Substitutions in a nanobody against CheW

The target was the chemotaxis protein CheW from Alphaproteobacteria.

Target sequence: MNTDSEQVFNEYVTAMVGGQLFGLPIRRVQDVFLPDRLTKVPLASPEIGGLINLRGRIVTLVDLAYRLGLSRRSETSMAIGVELAGESYGLLIDSVGEVMNLDAAALERNPINLDPRLAAVSSGIYRLEEQLLLVLDVDRVLAIDTSAAAA

Starting nanobody, numbered sequentially along the chain: QVQLVESGGGSVQAGGSLRLSCAASGSTSIIAQMGWFRQAPGKEREGVAALTLSSGTTYYANSVKGRFTVSLDNAKNTVYLQMNSLKPEDTALYYCAAALVTSRRVGDAKLASYWGQGTQVTVSA

Predicted starting complex, target first:
């Protein structure tokens, strides 16, 4: 991180979910993978896509499109691995984009007219030439009801 | 699944050259970027070179620019690392890696989804 420079850059792993481009801060990303066979979790919240065993680590898959009220655009899902409170999660996405290095000074607040479900998990936006990139707040995305008794 | 097999490592005197190979097999159509990492004793694994499969665009760590060249033989699903003007500082275990995501720089190790077993390169003074 530069000390007092006005040129501070943030790095993001980018992903498409339901036609919307998201950026995940790279410090929050553990890996990118293709989920294998998964174990369904009975009575789990609809956002929970299942569990997988990834090289000895139990990973909870989160259906990001469902979580955000978006329609999935791909039959084959990729996942971006993240962690919260010592637990591993895989955010299901339609596709992973490239890693982008964006000027922190260009980060804007969420537009007033942003869909409320997106606004609830977006910590800001970047205006790219063809579309908006929403910066995903991983903690807010993972604030979901995972109770097995919620049925 | 993707398997990566490196070859071509060995010992060479400073100023010499080596060429590493990495053959990819299995479900190779999912690979977006291939690259080389190295790890010297007591140091963190670091990116050396990367090649984006769709465009052929290459990226290099500053410490190897002008000396190392990464290339692709698409017909053999094989990526090469030509290492010229080798220095003792290049001594390391070299790994081939494949990522499902692209970067406009040498790859980030945590974003690499598949790894080879590594091949040793030793450069004597």
């Amino acid at each position: 991180m530069n000390t007092d420079s006005e040129q501070v850059f943030n790095e993001y792993v980018t992903a498409m979910v339901g036609g919307q481009l998201f950026g995940l801060p790279i410090r929050r990303v553990q890996d990118v993978f293709l989920p294998d066979r998964l174990t369904k979790v009975p009575l789990a919240s609809p956002e929970i896509g299942g569990l997988i065993n990834l090289r000895g680590r139990i990973v909870t898959l989160v259906d990001l499109a469902y979580r955000l009220g978006l329609s999935r655009r791909s039959e084959t899902s990729m996942a971006i691995g993240v962690e919260l409170a010592g637990e591993s999660y895989g955010l299901l996405i339609d596709s992973v984009g490239e890693v982008m290095n964006l000027d922190a000074a260009a980060l804007e607040r969420n537009p007033i007219n942003l869909d409320p479900r997106l606004a609830a998990v977006s910590s800001g936006i970047y205006r790219l030439e063809e579309q908006l990139l929403l910066v995903l707040d991983v903690d807010r995305v993972l604030a979901i009801d995972t109770s097995a008794a919620a049925a | 699944q993707v398997q990566l097999v490196e070859s071509g490592g060995g010992s060479v005197q400073a100023g010499g050259s080596l060429r590493l190979s990495c053959a990819a097999s299995g479900s190779t159509s999912i690979i977006a970027q291939m690259g080389w990492f190295r790890q010297a004793p007591g140091k963190e694994r670091e990116g050396v070179a990367a090649l984006t499969l769709s465009s052929g665009t290459t990226y290099y760590a500053n410490s190897v620019k002008g000396r190392f060249t990464v290339s692709l033989d698409n017909a053999k699903n094989t990526v090469y690392l030509q290492m010229n003007s080798l220095k003792p500082e290049d001594t390391a275990l070299y790994y081939c890696a494949a990522a499902l995501v692209t970067s406009r720089r040498v790859g980030d190790a945590k974003l690499a989804s598949y790894w080879g077993q590594g091949t040793q390169v030793t450069v004597s003074a």

All structures and binding effects described here were computed, and none was measured.

Round 1 tested R105I in the binder's CDR3 loop, where R105 formed a salt bridge with target E11. The substitution was predicted to compromise affinity severely. The variant could not be placed reliably on the target, suggesting that the charge pair was an important anchor. The starting design remained the template, the best design so far.

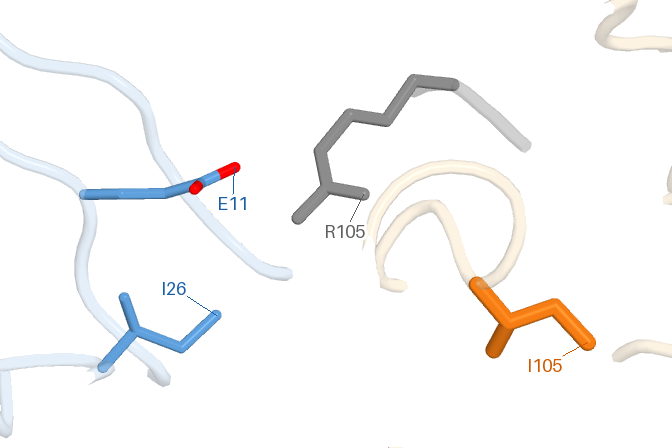
R105I laid onto the earlier design's pose, with the old side chain in gray, the new one in orange and target E11 and I26 in blue. The close-ups each come from a single predicted structure, whose polar contacts are dashed; the discussion ignores those that don't recur across predictions.

Round 2 tested D108Y in CDR3, where the aspartate only grazed target I26. This binder was expected to bind more avidly than the template. Y108 hydrogen-bonded to target E11 and packed against E11, I26 and V99, probably covering surface that the short, charged aspartate had left unused. D108Y was carried forward.

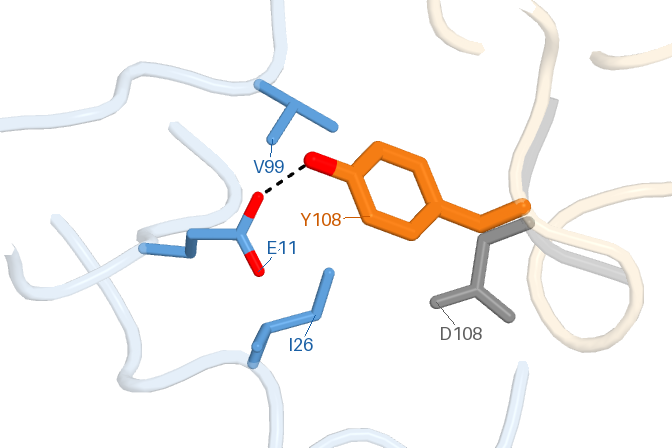
D108Y with target E11, I26 and V99.

Round 3 tried Y108L, replacing the ring that touched target E11, I26 and V99. The prediction placed it about level with the template, which kept Y108. Leucine lost E11 but still lay against I26 and V99, so hydrophobic contact seemed to matter more here than the hydrogen bond.

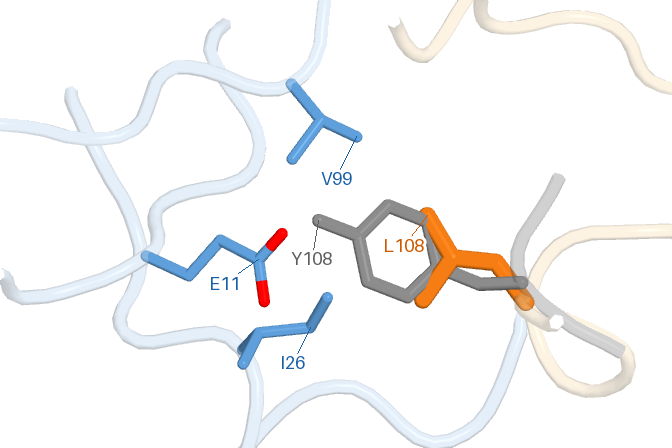
Y108L with target E11, I26 and V99.

Round 4 made S113N in CDR3, where the serine hydrogen-bonded to the backbone of target V32. The computed result suggested no real difference in affinity, and S113 stayed. Asparagine made the same bond, which likely explained the tolerance.

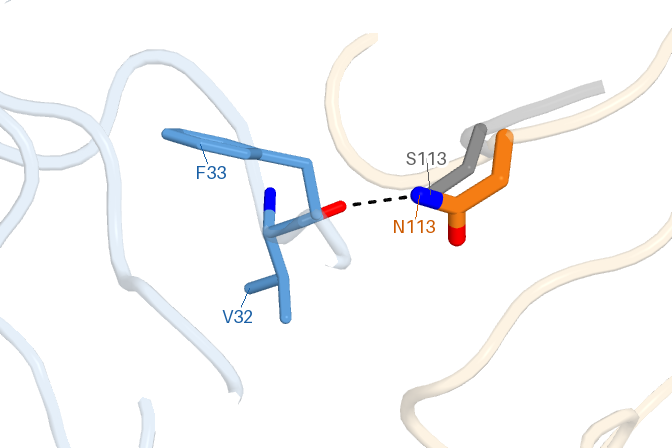
S113N with target V32 and F33.

Round 5 tested Y108N, again at the contact with target E11, I26 and V99. The variant was predicted to stick less well than the template. N108 only brushed I26, although binder L111 gained contact with that residue. A small polar amide probably could not cover the patch as tyrosine or leucine had.

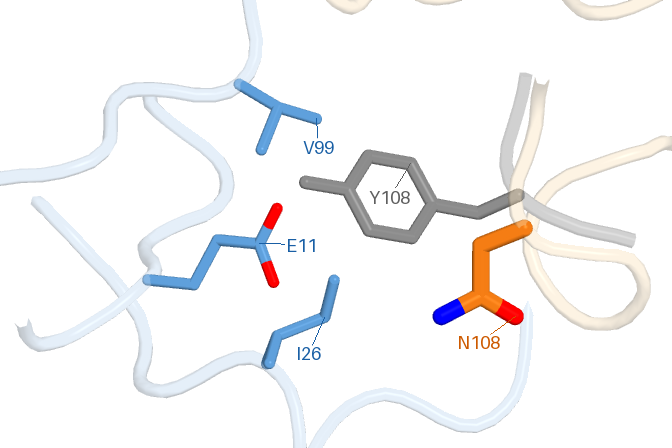
Y108N with target E11, I26 and V99.

Round 6 made K110N in CDR3, where the lysine hydrogen-bonded to the backbone of target I26 and V29 and rested against I26. The substitution was predicted to leave affinity about unchanged, and K110 stayed. N110 kept both bonds while binder L111 picked up the packing on I26, apparently enough to offset the lost length and charge.

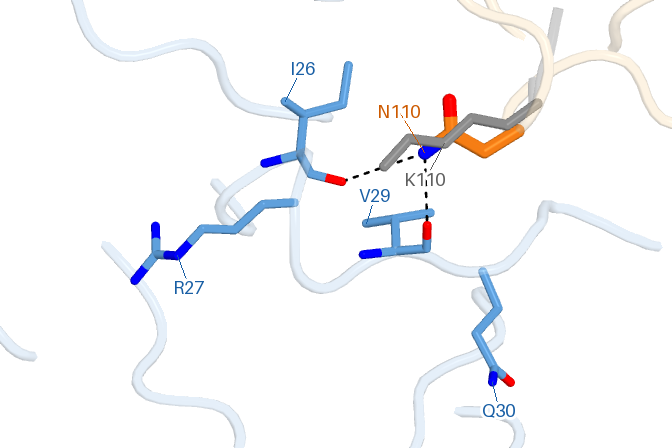
K110N with target I26, R27, V29 and Q30.

Round 7 tried S113P, replacing the serine bonded to the backbone of target V32. This binder was expected to bind less avidly than the template. Proline made only glancing contact with target V32 and R55, and binder L100 lost its packing on V32. Proline cannot donate a hydrogen bond, and its ring may also have shifted the loop.

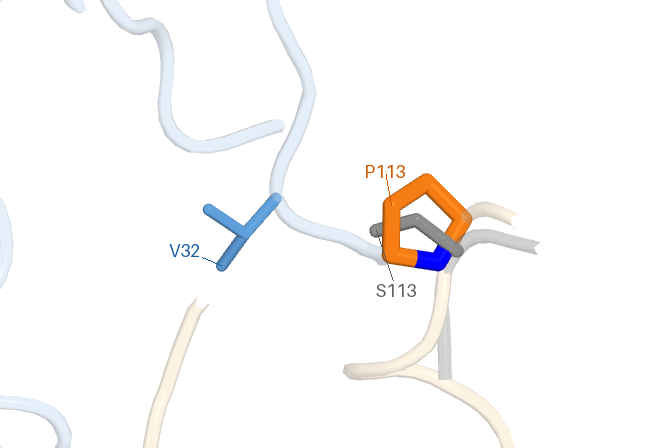
S113P with target V32.

Round 8 tested S103W in CDR3, where the serine lay against target V99. The calculation put it below the template. Tryptophan still touched V99, but binder Y108 lost its hold on target E11 and V99. The bulky ring probably crowded a more useful neighbor.

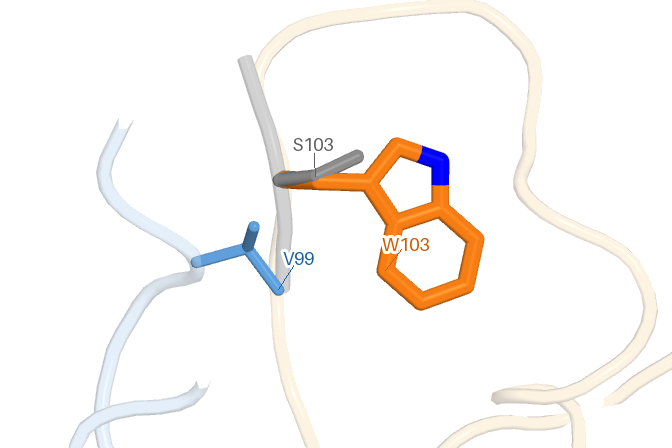
S103W with target V99.

Round 9 made S113G, removing the side chain at the hydrogen bond to target V32. The modelling pointed to a loss in affinity. Glycine made no lasting target contact, and binder I30 in CDR1 came away from target L34. As with proline, the missing bond was a likely cause, perhaps compounded here by a looser loop.

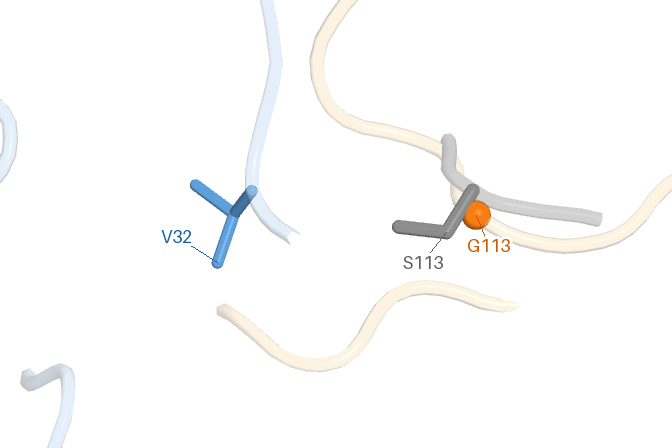
S113G with target V32.

Round 10 tried K110R at the lysine bonded to the backbone of target I26 and V29. The variant was predicted to stick about as well as the template and was not adopted. Arginine lost the packing on I26 but kept both bonds, suggesting that hydrogen-bond donation was this position's main job.

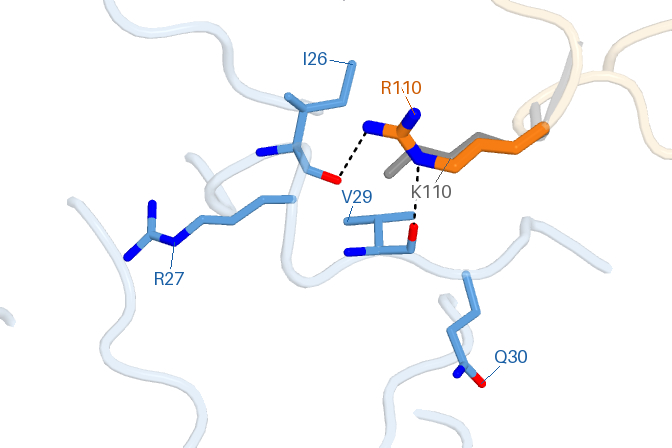
K110R with target I26, R27, V29 and Q30.

Round 11 tested K110L at the same contact with target I26 and V29. The substitution was predicted to weaken affinity greatly. Leucine only skimmed target Q30 and D31, and binder Y108 lost target V99, though binder Q1 gained a hydrogen bond to target D36. A branched, nonpolar side chain probably left the target's backbone carbonyls without a partner.

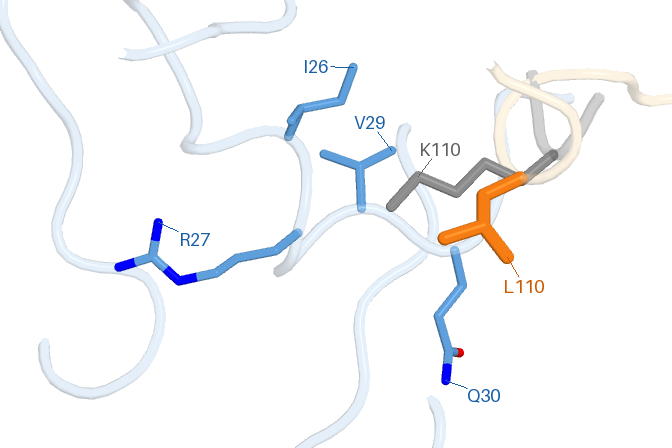
K110L with target I26, R27, V29 and Q30.

Round 12 made L111P in CDR3, where the leucine packed against target V13. This binder was expected to bind far less avidly than the template. No dependable model of the complex emerged, so contacts could not explain the drop. Proline may have both removed a hydrophobic contact and distorted the loop.

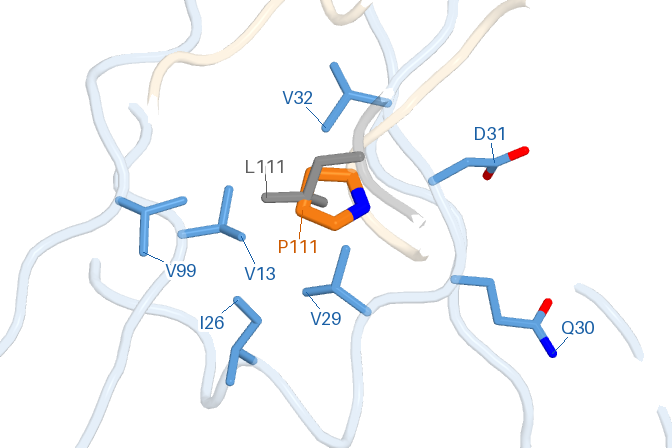
L111P with target V13, I26, V29, Q30, D31, V32 and V99.

Round 13 tried K110A, shortening the side chain that reached the backbone of target I26 and V29. The prediction placed it below the template. Alanine packed against target Q30 but made neither hydrogen bond. It may have cost less than leucine because a methyl group was easier to accommodate.

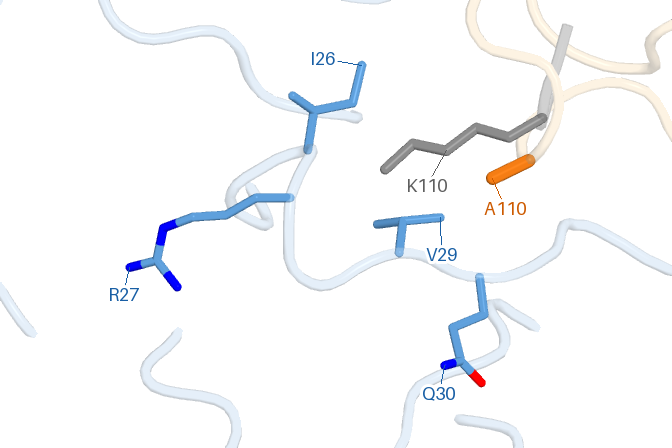
K110A with target I26, R27, V29 and Q30.

Round 14 tested Y108P at the tyrosine lying across target E11, I26 and V99. The computed result indicated a large loss in affinity. Proline retained only faint contact with I26. Asparagine had lost the same contacts at less cost, so backbone strain probably added to the damage.

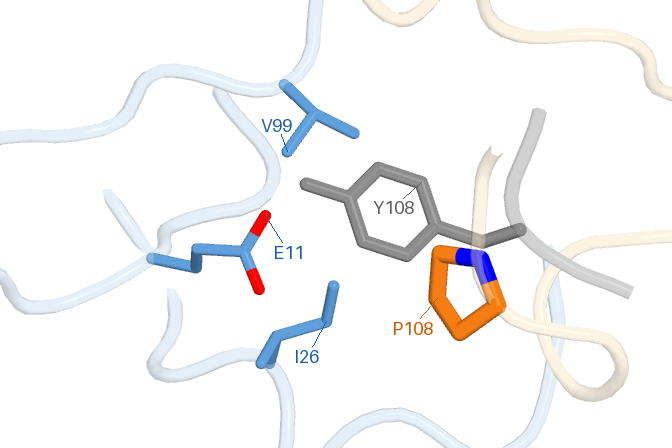
Y108P with target E11, I26 and V99.

Round 15 made L100D in CDR3, where the leucine sat against target V32, F33 and M78. The variant was predicted to stick far worse than the template. Its position on the target was left uncertain, plausibly because burying a carboxylate against this hydrophobic patch would be costly.

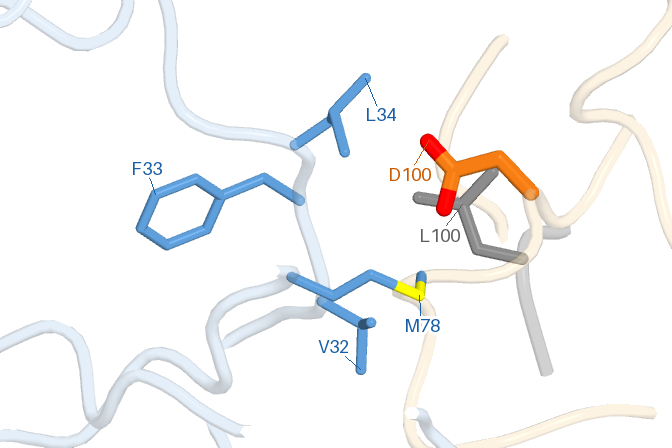
L100D laid onto the earlier design's pose, with target V32, F33, L34 and M78.

Round 16 tried R104Y in CDR3, where the arginine formed a salt bridge with target E98. The substitution was predicted to boost affinity. Y104 hydrogen-bonded to target E11 and packed against E11, V99 and N101. Binder S103 lost target V99, but binder T102 gained a backbone-to-backbone bond with target G97 and packing on E98. The ring's contacts and the closer backbone pairing apparently outweighed the salt bridge. R104Y joined D108Y in the template.

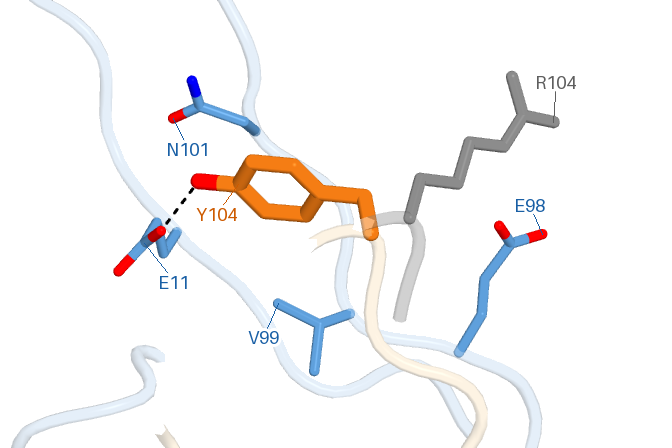
R104Y with target E11, E98, V99 and N101.

Round 17 retested K110N on this template, where the lysine bonded to the backbone of target I26 and V29 and leaned on V29. This binder was expected to bind less avidly than the template, so K110 stayed. N110 held only the V29 bond. Binder T102 lost its new contacts with target G97 and E98, and binder Y104 lost its packing on target E11. Asparagine had sufficed in round 6, but may have been too short for the loop as it sat with Y104.

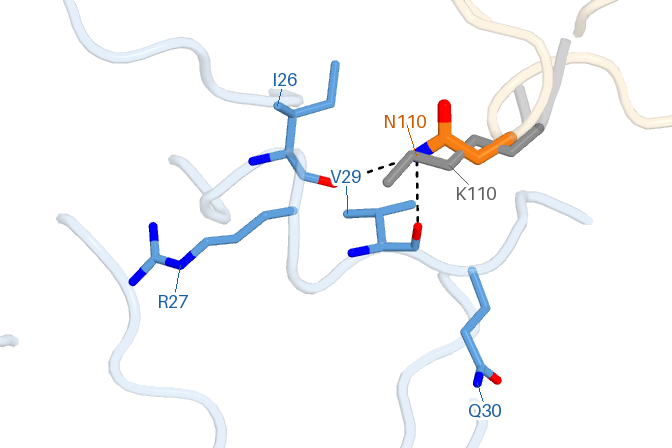
K110N with target I26, R27, V29 and Q30.

The best design overall came from round 16, carried R104Y and D108Y, and was predicted to bind far better than the starting nanobody.

Final sequence: QVQLVESGGGSVQAGGSLRLSCAASGSTSIIAQMGWFRQAPGKEREGVAALTLSSGTTYYANSVKGRFTVSLDNAKNTVYLQMNSLKPEDTALYYCAAALVTSYRVGYAKLASYWGQGTQVTVSA

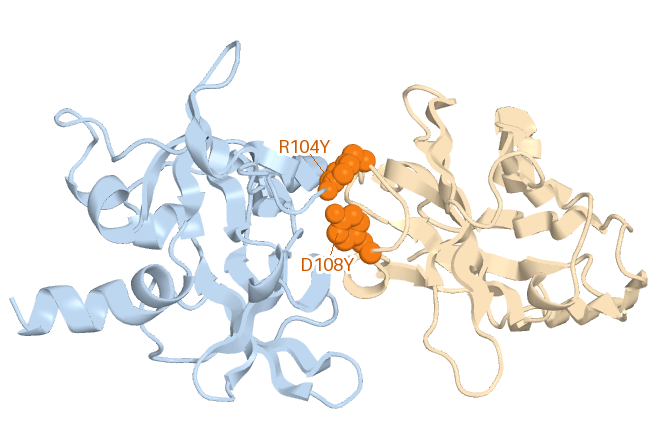
The final complex, with the target in pale blue, the binder in pale orange and the side chains introduced by R104Y and D108Y as orange spheres.

The predictions favored an interface carried almost entirely by CDR3, with hydrophobic side chains on the target's nonpolar patches. Binder L100 covered target V32, F33 and M78, and binder L111 met target V13. At binder position 108, either tyrosine or leucine suited target I26 and V99, though leucine was tried only before R104Y. Around target E11, the preferred binder residues were a positively charged arginine at 105 and a tyrosine at 104. Binder I30, V101 and T102 also made contacts, T102 by pairing with the backbone of target G97 and V99, but none was varied.

The target's exposed backbone favored hydrogen-bond donors on the binder: serine or asparagine at 113 for target V32, and lysine at 110 for target I26 and V29. Arginine matched that lysine in its one test, and asparagine did so only before R104Y. On the binder, the predictions argued against proline at 108, 111 or 113, glycine at 113, small polar residues at 108, nonpolar residues at 110, aspartate at 100, isoleucine at 105 and the bulk of tryptophan at 103.